A tryptophan sits in a loop of the target, a putative DUF2513 protein from Rhodobacterales, offering a broad aromatic face and a ring NH that can donate a hydrogen bond. The starting design is a helical minibinder of 94 residues.

Target sequence: MAEMAMWGIDMRRDDELIRKYMFEMEDAPEWVVWFMPDEGDEEGEAKYYHLRLLADEGFLQETGPNGCNFRITNAGHDFIGMMRDEGLWKQMKIRASTVVPRYGLRLLFEVGNAIVRNRLAELGVPLD

Starting design: DELAELIMKLYQLEMAEAYAKTPPDDPHIKAVYKSFERKMEKLMEEYREKEEKGEATEEDYEKVIKRFRRAYRRAAKEILATMEEALREKLREQ

The predicted pose of the binder on its target:
Amino acid sequence: MAEMAMWGIDMRRDDELIRKYMFEMEDAPEWVVWFMPDEGDEEGEAKYYHLRLLADEGFLQETGPNGCNFRITNAGHDFIGMMRDEGLWKQMKIRASTVVPRYGLRLLFEVGNAIVRNRLAELGVPLD
Amino acid sequence: DELAELIMKLYQLEMAEAYAKTPPDDPHIKAVYKSFERKMEKLMEEYREKEEKGEATEEDYEKVIKRFRRAYRRAAKEILATMEEALREKLREQ
């Protein structure tokens, strides 16, 4: 197996962590989740980094007087729906990487939308 | 094990009392309280796993107690900050 590019993996976005954290957000009983990492907690700091990336792209919204309060947006729920379909999730990653080796969350989501629209067209569902 | 679990429960009780004094249905206060509950249970489970393996040391016990206290202090501070912001908003509307 070819090792992923060293510069692209180090402390950077991890798609499986994005998927994990969004599922955790959806499964939480409260609709606003407060998360503030401890100093020196590398796992917690990585989680906060990923939550911030999701917020930057509009899949989460960060609120509260000191930030760190996250809720899932409508786009975030759409993204989660794609992520829960294992086949679709795998296709999204493969196709996005074909376009740009180091794709962003926005491209990943838009690829997912394109795949869904193609499936609808194949089923004869009006896209308008 | 028993002592660490008792200490965890005492912090949970104190936080529950603090939470009861807050406005009901405030989503940010509820979020802090739920996050605190999950953190406390995660910390205890991590310690309990070491105990079951016979790997828990005195240092591990002291560490988990410090982490319980830190989690409580951070959550309590955030609840207070949220209540202060809510009060400021009410005063601005008058």
């Amino acid at each position: 197996m070819a090792e992923m590019a060293m510069w692209g993996i180090d402390m950077r976005r991890d798609d499986e962590l994005i998927r994990k954290y969004m599922f955790e957000m959806e499964d939480a009983p409260e609709w606003v989740v407060w998360f503030m990492p401890d100093e020196g907690d590398e796992e917690g700091e990585a989680k906060y980094y990923h939550l911030r990336l999701l917020a930057d792209e509009g899949f989460l919204q960060e609120t509260g007087p000191n930030g760190c309060n996250f809720r899932i947006t409508n786009a975030g729920h759409d993204f989660i729906g794609m992520m829960r379909d294992e086949g679709l999730w795998k296709q999204m990653k493969i196709r996005a990487s074909t376009v740009v080796p180091r794709y962003g969350l926005r491209l990943l989501f838009e690829v997912g939308n394109a795949i869904v629209r193609n499936r609808l067209a194949e089923l004869g569902v009006p896209l308008d | 094990d028993e002592l660490a679990e008792l200490i965890m429960k005492l912090y949970q009780l104190e936080m529950a009392e603090a939470y009861a004094k807050t406005p009901p249905d405030d989503p940010h206060i509820k979020a802090v309280y739920k996050s605190f509950e999950r953190k406390m249970e995660k910390l205890m489970e991590e310690y309990r796993e070491k105990e079951e393996k016979g790997e828990a040391t005195e240092e591990d016990y002291e560490k988990v107690i410090k982490r319980f206290r830190r989690a409580y202090r951070r959550a309590a501070k955030e609840i207070l900050a949220t209540m202060e912001e809510a009060l400021r908003e009410k005063l601005r509307e008058q």

All structures here are computed, and every outcome rests on a prediction of the interface rather than a measurement.

That tryptophan is the target's W34, which lies against binder helices 2 and 3. Flanking it are the target's acidic E30 and D38, and a second loop runs from T63 to N69. Each trial makes replacements in the binder and is compared with the parent, the best design up to that point.

Trial 1 replaces H with Y at position 28, V with R at position 32 and K with V at position 39, and is predicted to be harmful. In the parent, these helix 2 residues respectively hydrogen-bond to target T63, pack against target W34 and form a salt bridge with target D38. The variant has no reliable placement on the target, and any of these replacements could be responsible. The starting design remains the parent.

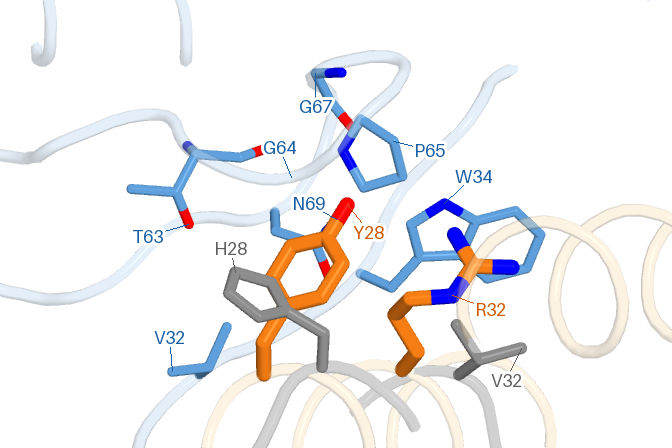
H to Y at 28 and V to R at 32 are laid onto the parent's pose near target W34, T63 and N69, with old side chains gray, new ones orange and target residues blue. Throughout, dashed lines are the polar contacts of just the one model drawn; a bond that most other predictions lack is treated as absent in the text.

Trial 2, L to R at position 87, is predicted to be very helpful and becomes the parent. Neither side chain at this helix 3 position makes steady contact with the target, so the contacts do not explain the gain.

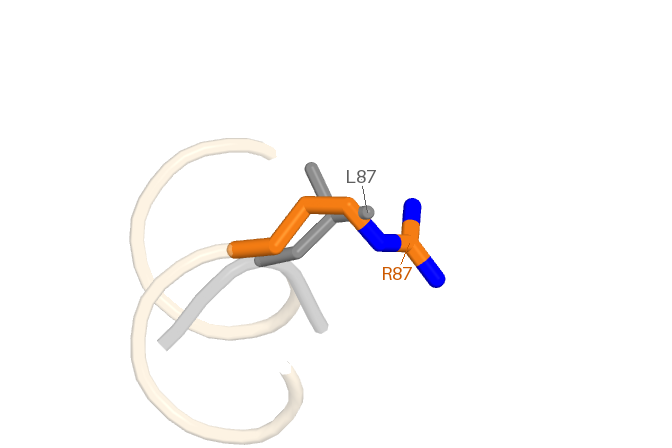
L to R at 87 is shown, with no target residue close enough to draw.

Trial 3 combines T to N at position 82 with E to Q at position 85, and the pair is predicted to be harmful. Both helix 3 positions go from grazing target P65 to packing against it. Closer contact is evidently not enough, and the cause of the loss is unclear. The parent is kept.

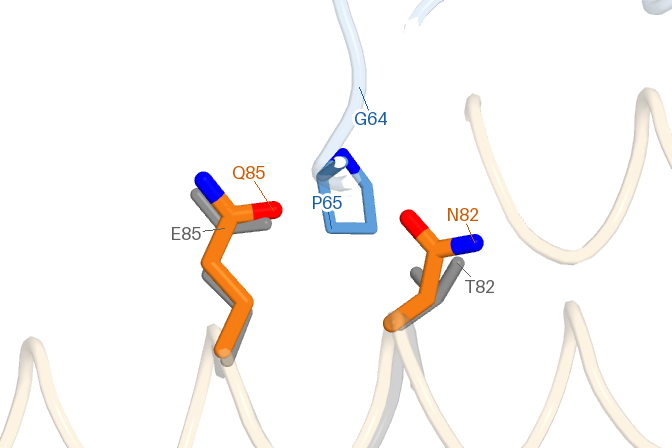
T to N at 82 and E to Q at 85 appear beside target G64 and P65.

In trial 4, R to Q at position 74 is predicted to be very harmful. From helix 3, the arginine packs on target M36, hydrogen-bonds to the backbone of target P37 and pairs with target D38. Glutamine is shorter and uncharged, and with it no convincing complex emerges. The position probably needs arginine's reach, its charge or both, and R74 stays.

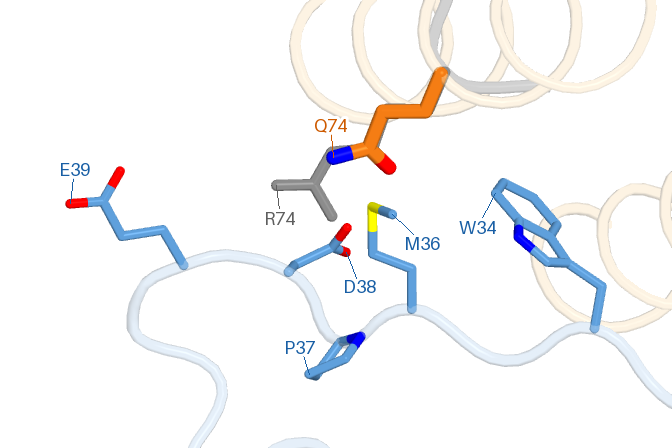
R to Q at 74 is shown among target W34, M36, P37 and D38.

Trial 5 makes R to Q at position 67, R to M at position 70 and E to R at position 85, a set predicted to be strongly harmful. In the current parent, R67 only brushes target D38, R70 target D38 and E39, and E85 target P65. Such light contacts hardly explain why the variant cannot be placed reliably, though less positive charge near the acidic loop may contribute. None is retained.

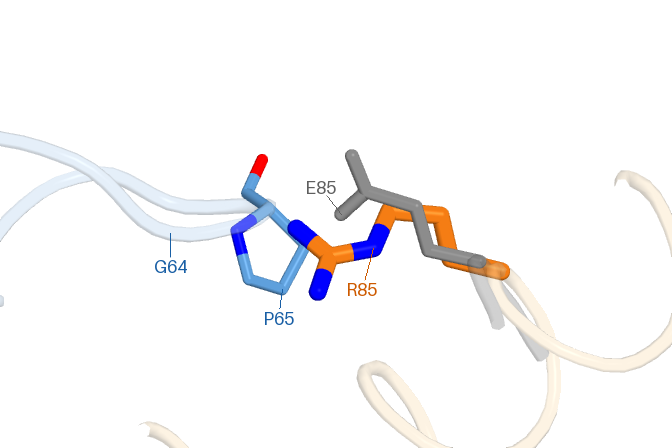
E to R at 85 is drawn next to target G64 and P65.

For trial 6, with A to P at position 31, S to P at position 35 and R to K at position 67, the prediction is very harmful. Binder A31 rests on target V32, V33 and W34, while binder S35 packs on W34 and hydrogen-bonds to its backbone. Proline removes that hydroxyl and tends to disrupt helices, a plausible reason why no credible pose is found. The milder replacement at 67 cannot be judged separately, and the parent stands.

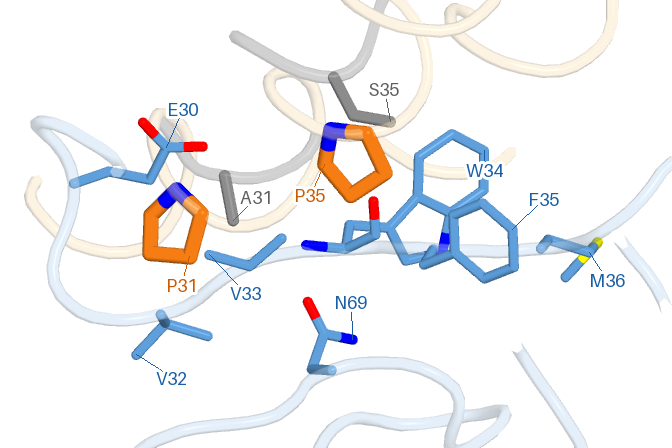
A to P at 31 and S to P at 35 are laid onto the parent's pose near target V32, V33 and W34.

Trial 7 brings H to N at position 28, R to S at position 70 and E to D at position 78, which together are predicted to be helpful. Binder N28 keeps histidine's hydrogen bond to target T63 and adds side-chain and backbone hydrogen bonds with target N69, as suits an amide that both donates and accepts. Binder E78 packed on target W34 and hydrogen-bonded to target N66; the shorter D78 swaps these roles. Binder S70 merely skims target M36.

Elsewhere, binder R74 loses its bonds to target P37 and D38, and now packs on target W34 and M36 and bonds to the backbone of target N66. Binder R67 forms a salt bridge with D38, and binder F36, R38 and K39 gain contacts with target W34, P29 and the M36 backbone, respectively. The credit cannot be divided, and all three replacements enter the parent.

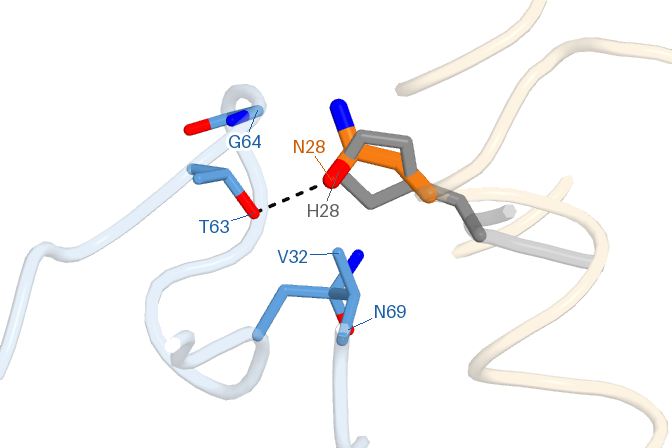
H to N at 28 is shown with target T63, G64 and N69.

Trial 8 pairs A to S at position 31 with R to E at position 74 and is predicted to be severely harmful. Serine puts a hydroxyl where alanine meets target V32 and V33, and glutamate cannot donate arginine's hydrogen bond to the target N66 backbone. No dependable pose results. Given trial 4, losing R74 may be sufficient, so the serine's effect is unknown. Both are dropped.

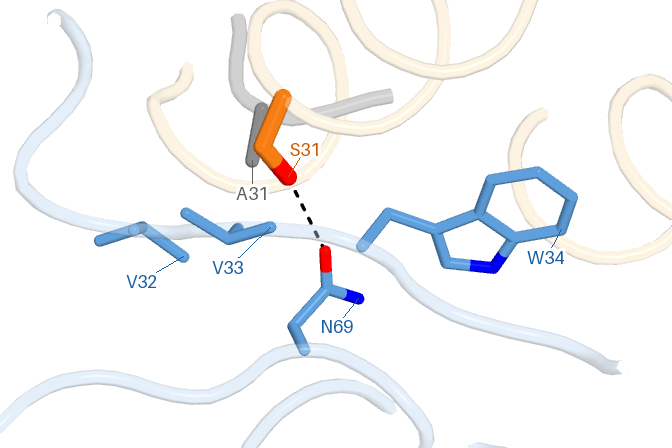
A to S at 31 appears against target V32, V33 and W34.

In trial 9, R to E at position 67, R to Q at position 74 and A to M at position 81 are jointly predicted to be very harmful. Binder R67's salt bridge with target D38 gives way to likely repulsion, R74's contacts with target W34, M36 and N66 are again at stake, and methionine adds bulk where alanine grazed target P65. The binder's placement becomes uncertain, and the set is discarded.

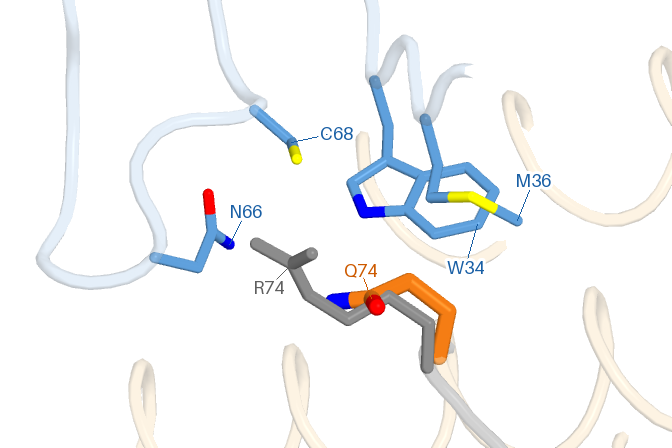
R to Q at 74 is laid onto the parent's pose near target W34, M36 and N66.

Trial 10, K to V at position 34 with D to H at position 78, is predicted to be harmful. Binder V34 packs on target E30 as lysine did, and binder H78 keeps the hydrogen bond to target W34 while adding packing there. However, binder R38 loses its salt bridge with E30, which binder K30 takes up, and binder F36 and K39 lose their contacts with target W34 and the M36 backbone. This rearrangement may outweigh the gains. The parent is unchanged.

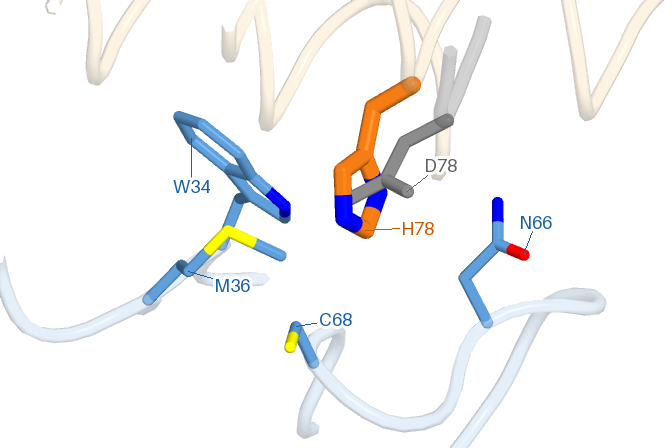
D to H at 78 is drawn with target W34, M36 and N66.

Trial 11 makes A to L at position 31 and R to Q at position 67, and is predicted to be strongly harmful. Leucine may crowd target V32 and V33, where alanine fits closely, and glutamine cannot form a salt bridge with target D38. Either could explain the lack of a trustworthy pose, and neither is adopted.

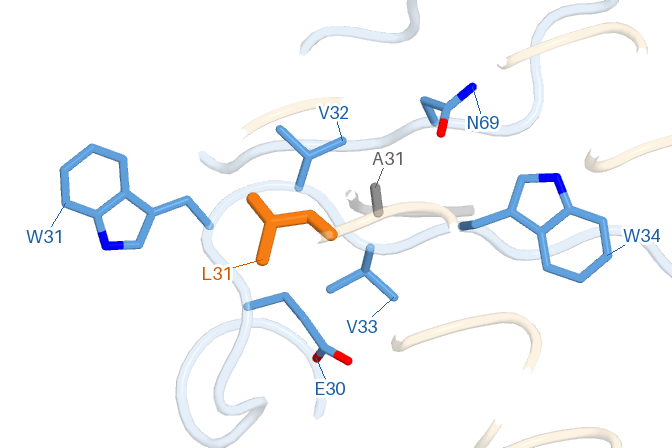
A to L at 31 is shown beside target V32, V33 and W34.

A to F at position 71, in trial 12, is predicted to be very harmful. The helix 3 alanine only grazes target W34 and M36, whereas phenylalanine packs on W34. Although binder A31 and D78 also gain packing there, binder N28 loses a hydrogen bond to target N69, F36 leaves W34, and K39 releases the target M36 backbone. The large ring appears to unsettle the surrounding fit, so alanine stays.

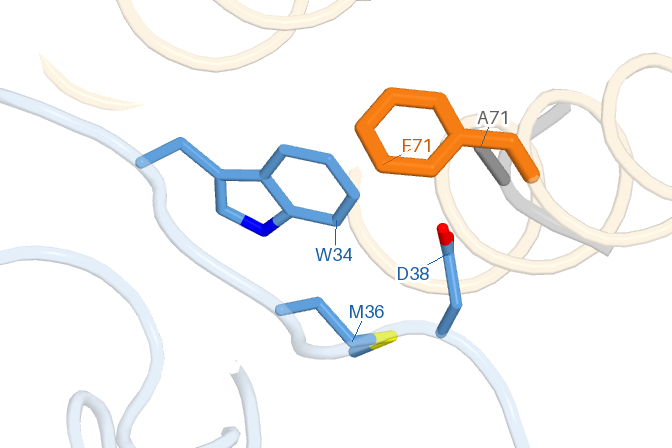
A to F at 71 appears near target W34, M36 and D38.

Trial 13 tests A to M at position 75, a replacement predicted to be harmful. Alanine packs on target W34, but the longer methionine scarcely reaches the ring, suggesting that it turns away from a tight space. Binder contacts with target P65 and N66 reshuffle, and binder N28 loses its backbone hydrogen bond to target N69. The parent keeps A75.

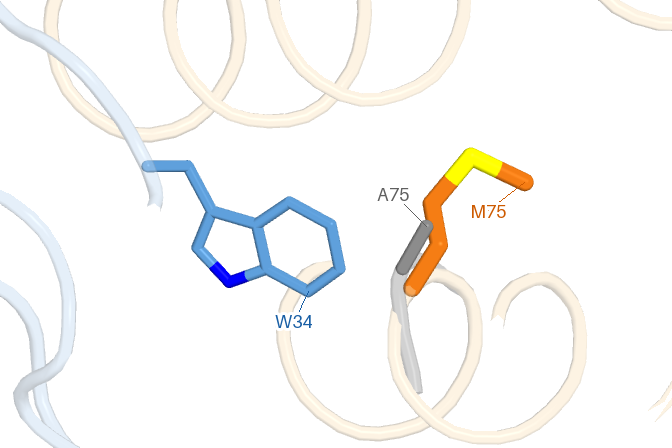
A to M at 75 is drawn beside target W34.

Trial 14 returns to T to N at position 82 and E to Q at position 85, and here the pair is predicted to be helpful. Binder N82 packs on target P65 and hydrogen-bonds to target N66, both of which threonine only skimmed, while Q85 packs on P65 as glutamate did. Binder D78 also gains a hydrogen bond to N66, though F36 leaves target W34. N82 made no such bond in trial 3, so the replacements from trial 7 may have set up this geometry. The variant becomes the parent.

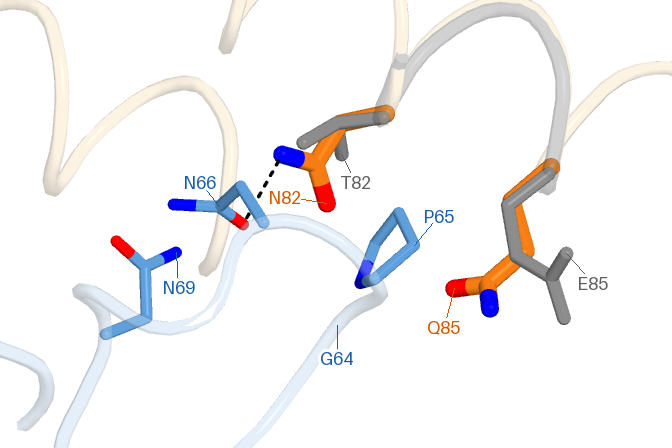
T to N at 82 and E to Q at 85 are shown with target P65 and N66.

In trial 15, N to R at position 82 is predicted to be severely harmful. Asparagine's compact amide lies against target P65 and bonds to target N66. The long, charged arginine probably cannot reproduce that fit, and no reliable complex is obtained. N82 is retained.

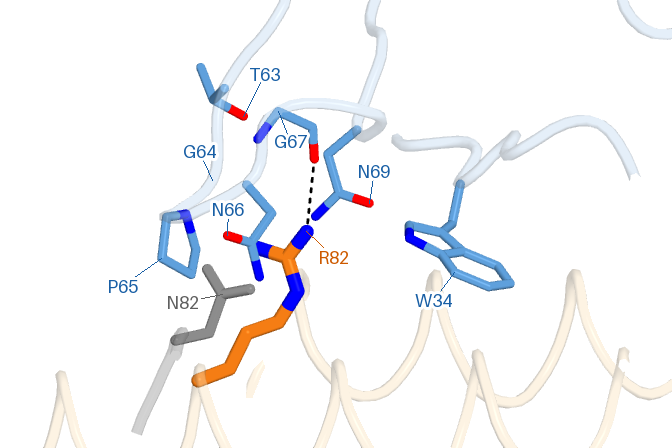
N to R at 82 appears by target G64, P65 and N66.

Trial 16 joins A to Q at position 75 with Q to A at position 85 and is predicted to be very harmful. It puts a larger, polar group against target W34 and trims the side chain that packs on target P65. The pose becomes uncertain. Crowding at 75 would agree with trial 13, but the two effects are not separated, and neither replacement is kept.

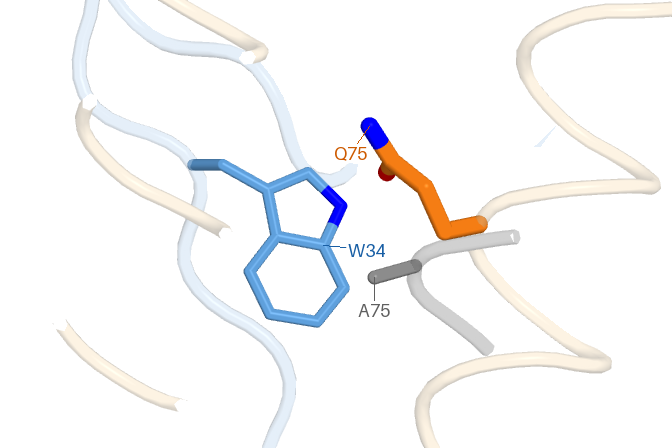
A to Q at 75 is shown next to target W34.

The best design is that of trial 14, predicted to bind far better than the start and with a confidently modelled interface. It carries N28, S70, D78, N82, Q85 and R87.

Final design: DELAELIMKLYQLEMAEAYAKTPPDDPNIKAVYKSFERKMEKLMEEYREKEEKGEATEEDYEKVIKRFRSAYRRAAKDILANMEQARREKLREQ

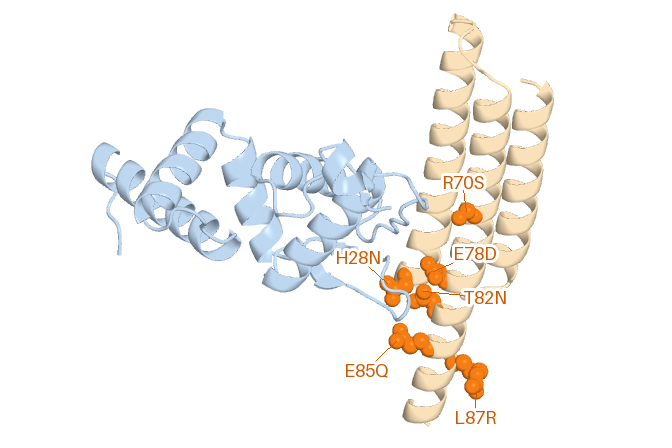
The whole final complex shows the target in pale blue and the binder in pale orange, with side chains that differ from the start as orange spheres.

The predictions favor a binder that surrounds target W34 closely, with V32 and S35 on helix 2, small alanines at 71 and 75, and the long R74, which also reaches target M36 and N66. Binder P27 and A31 cover target W31 to V33. Along the target's T63 to N69 loop, they favor compact polar side chains in combination: N28 for T63 and N69, D78 for W34 and N66, and N82 with Q85 around P65. Positive residues face the acids, binder R38 pairing with target E30, and K39 and R67 with target D38, though none is tested alone. R87 is favored for reasons the contacts leave open.

The predictions disfavor bulk at 71 or 75, losing R74 and arginine at 82. Replacing A31 and putting prolines into helix 2 also fare badly, but only ever alongside other replacements.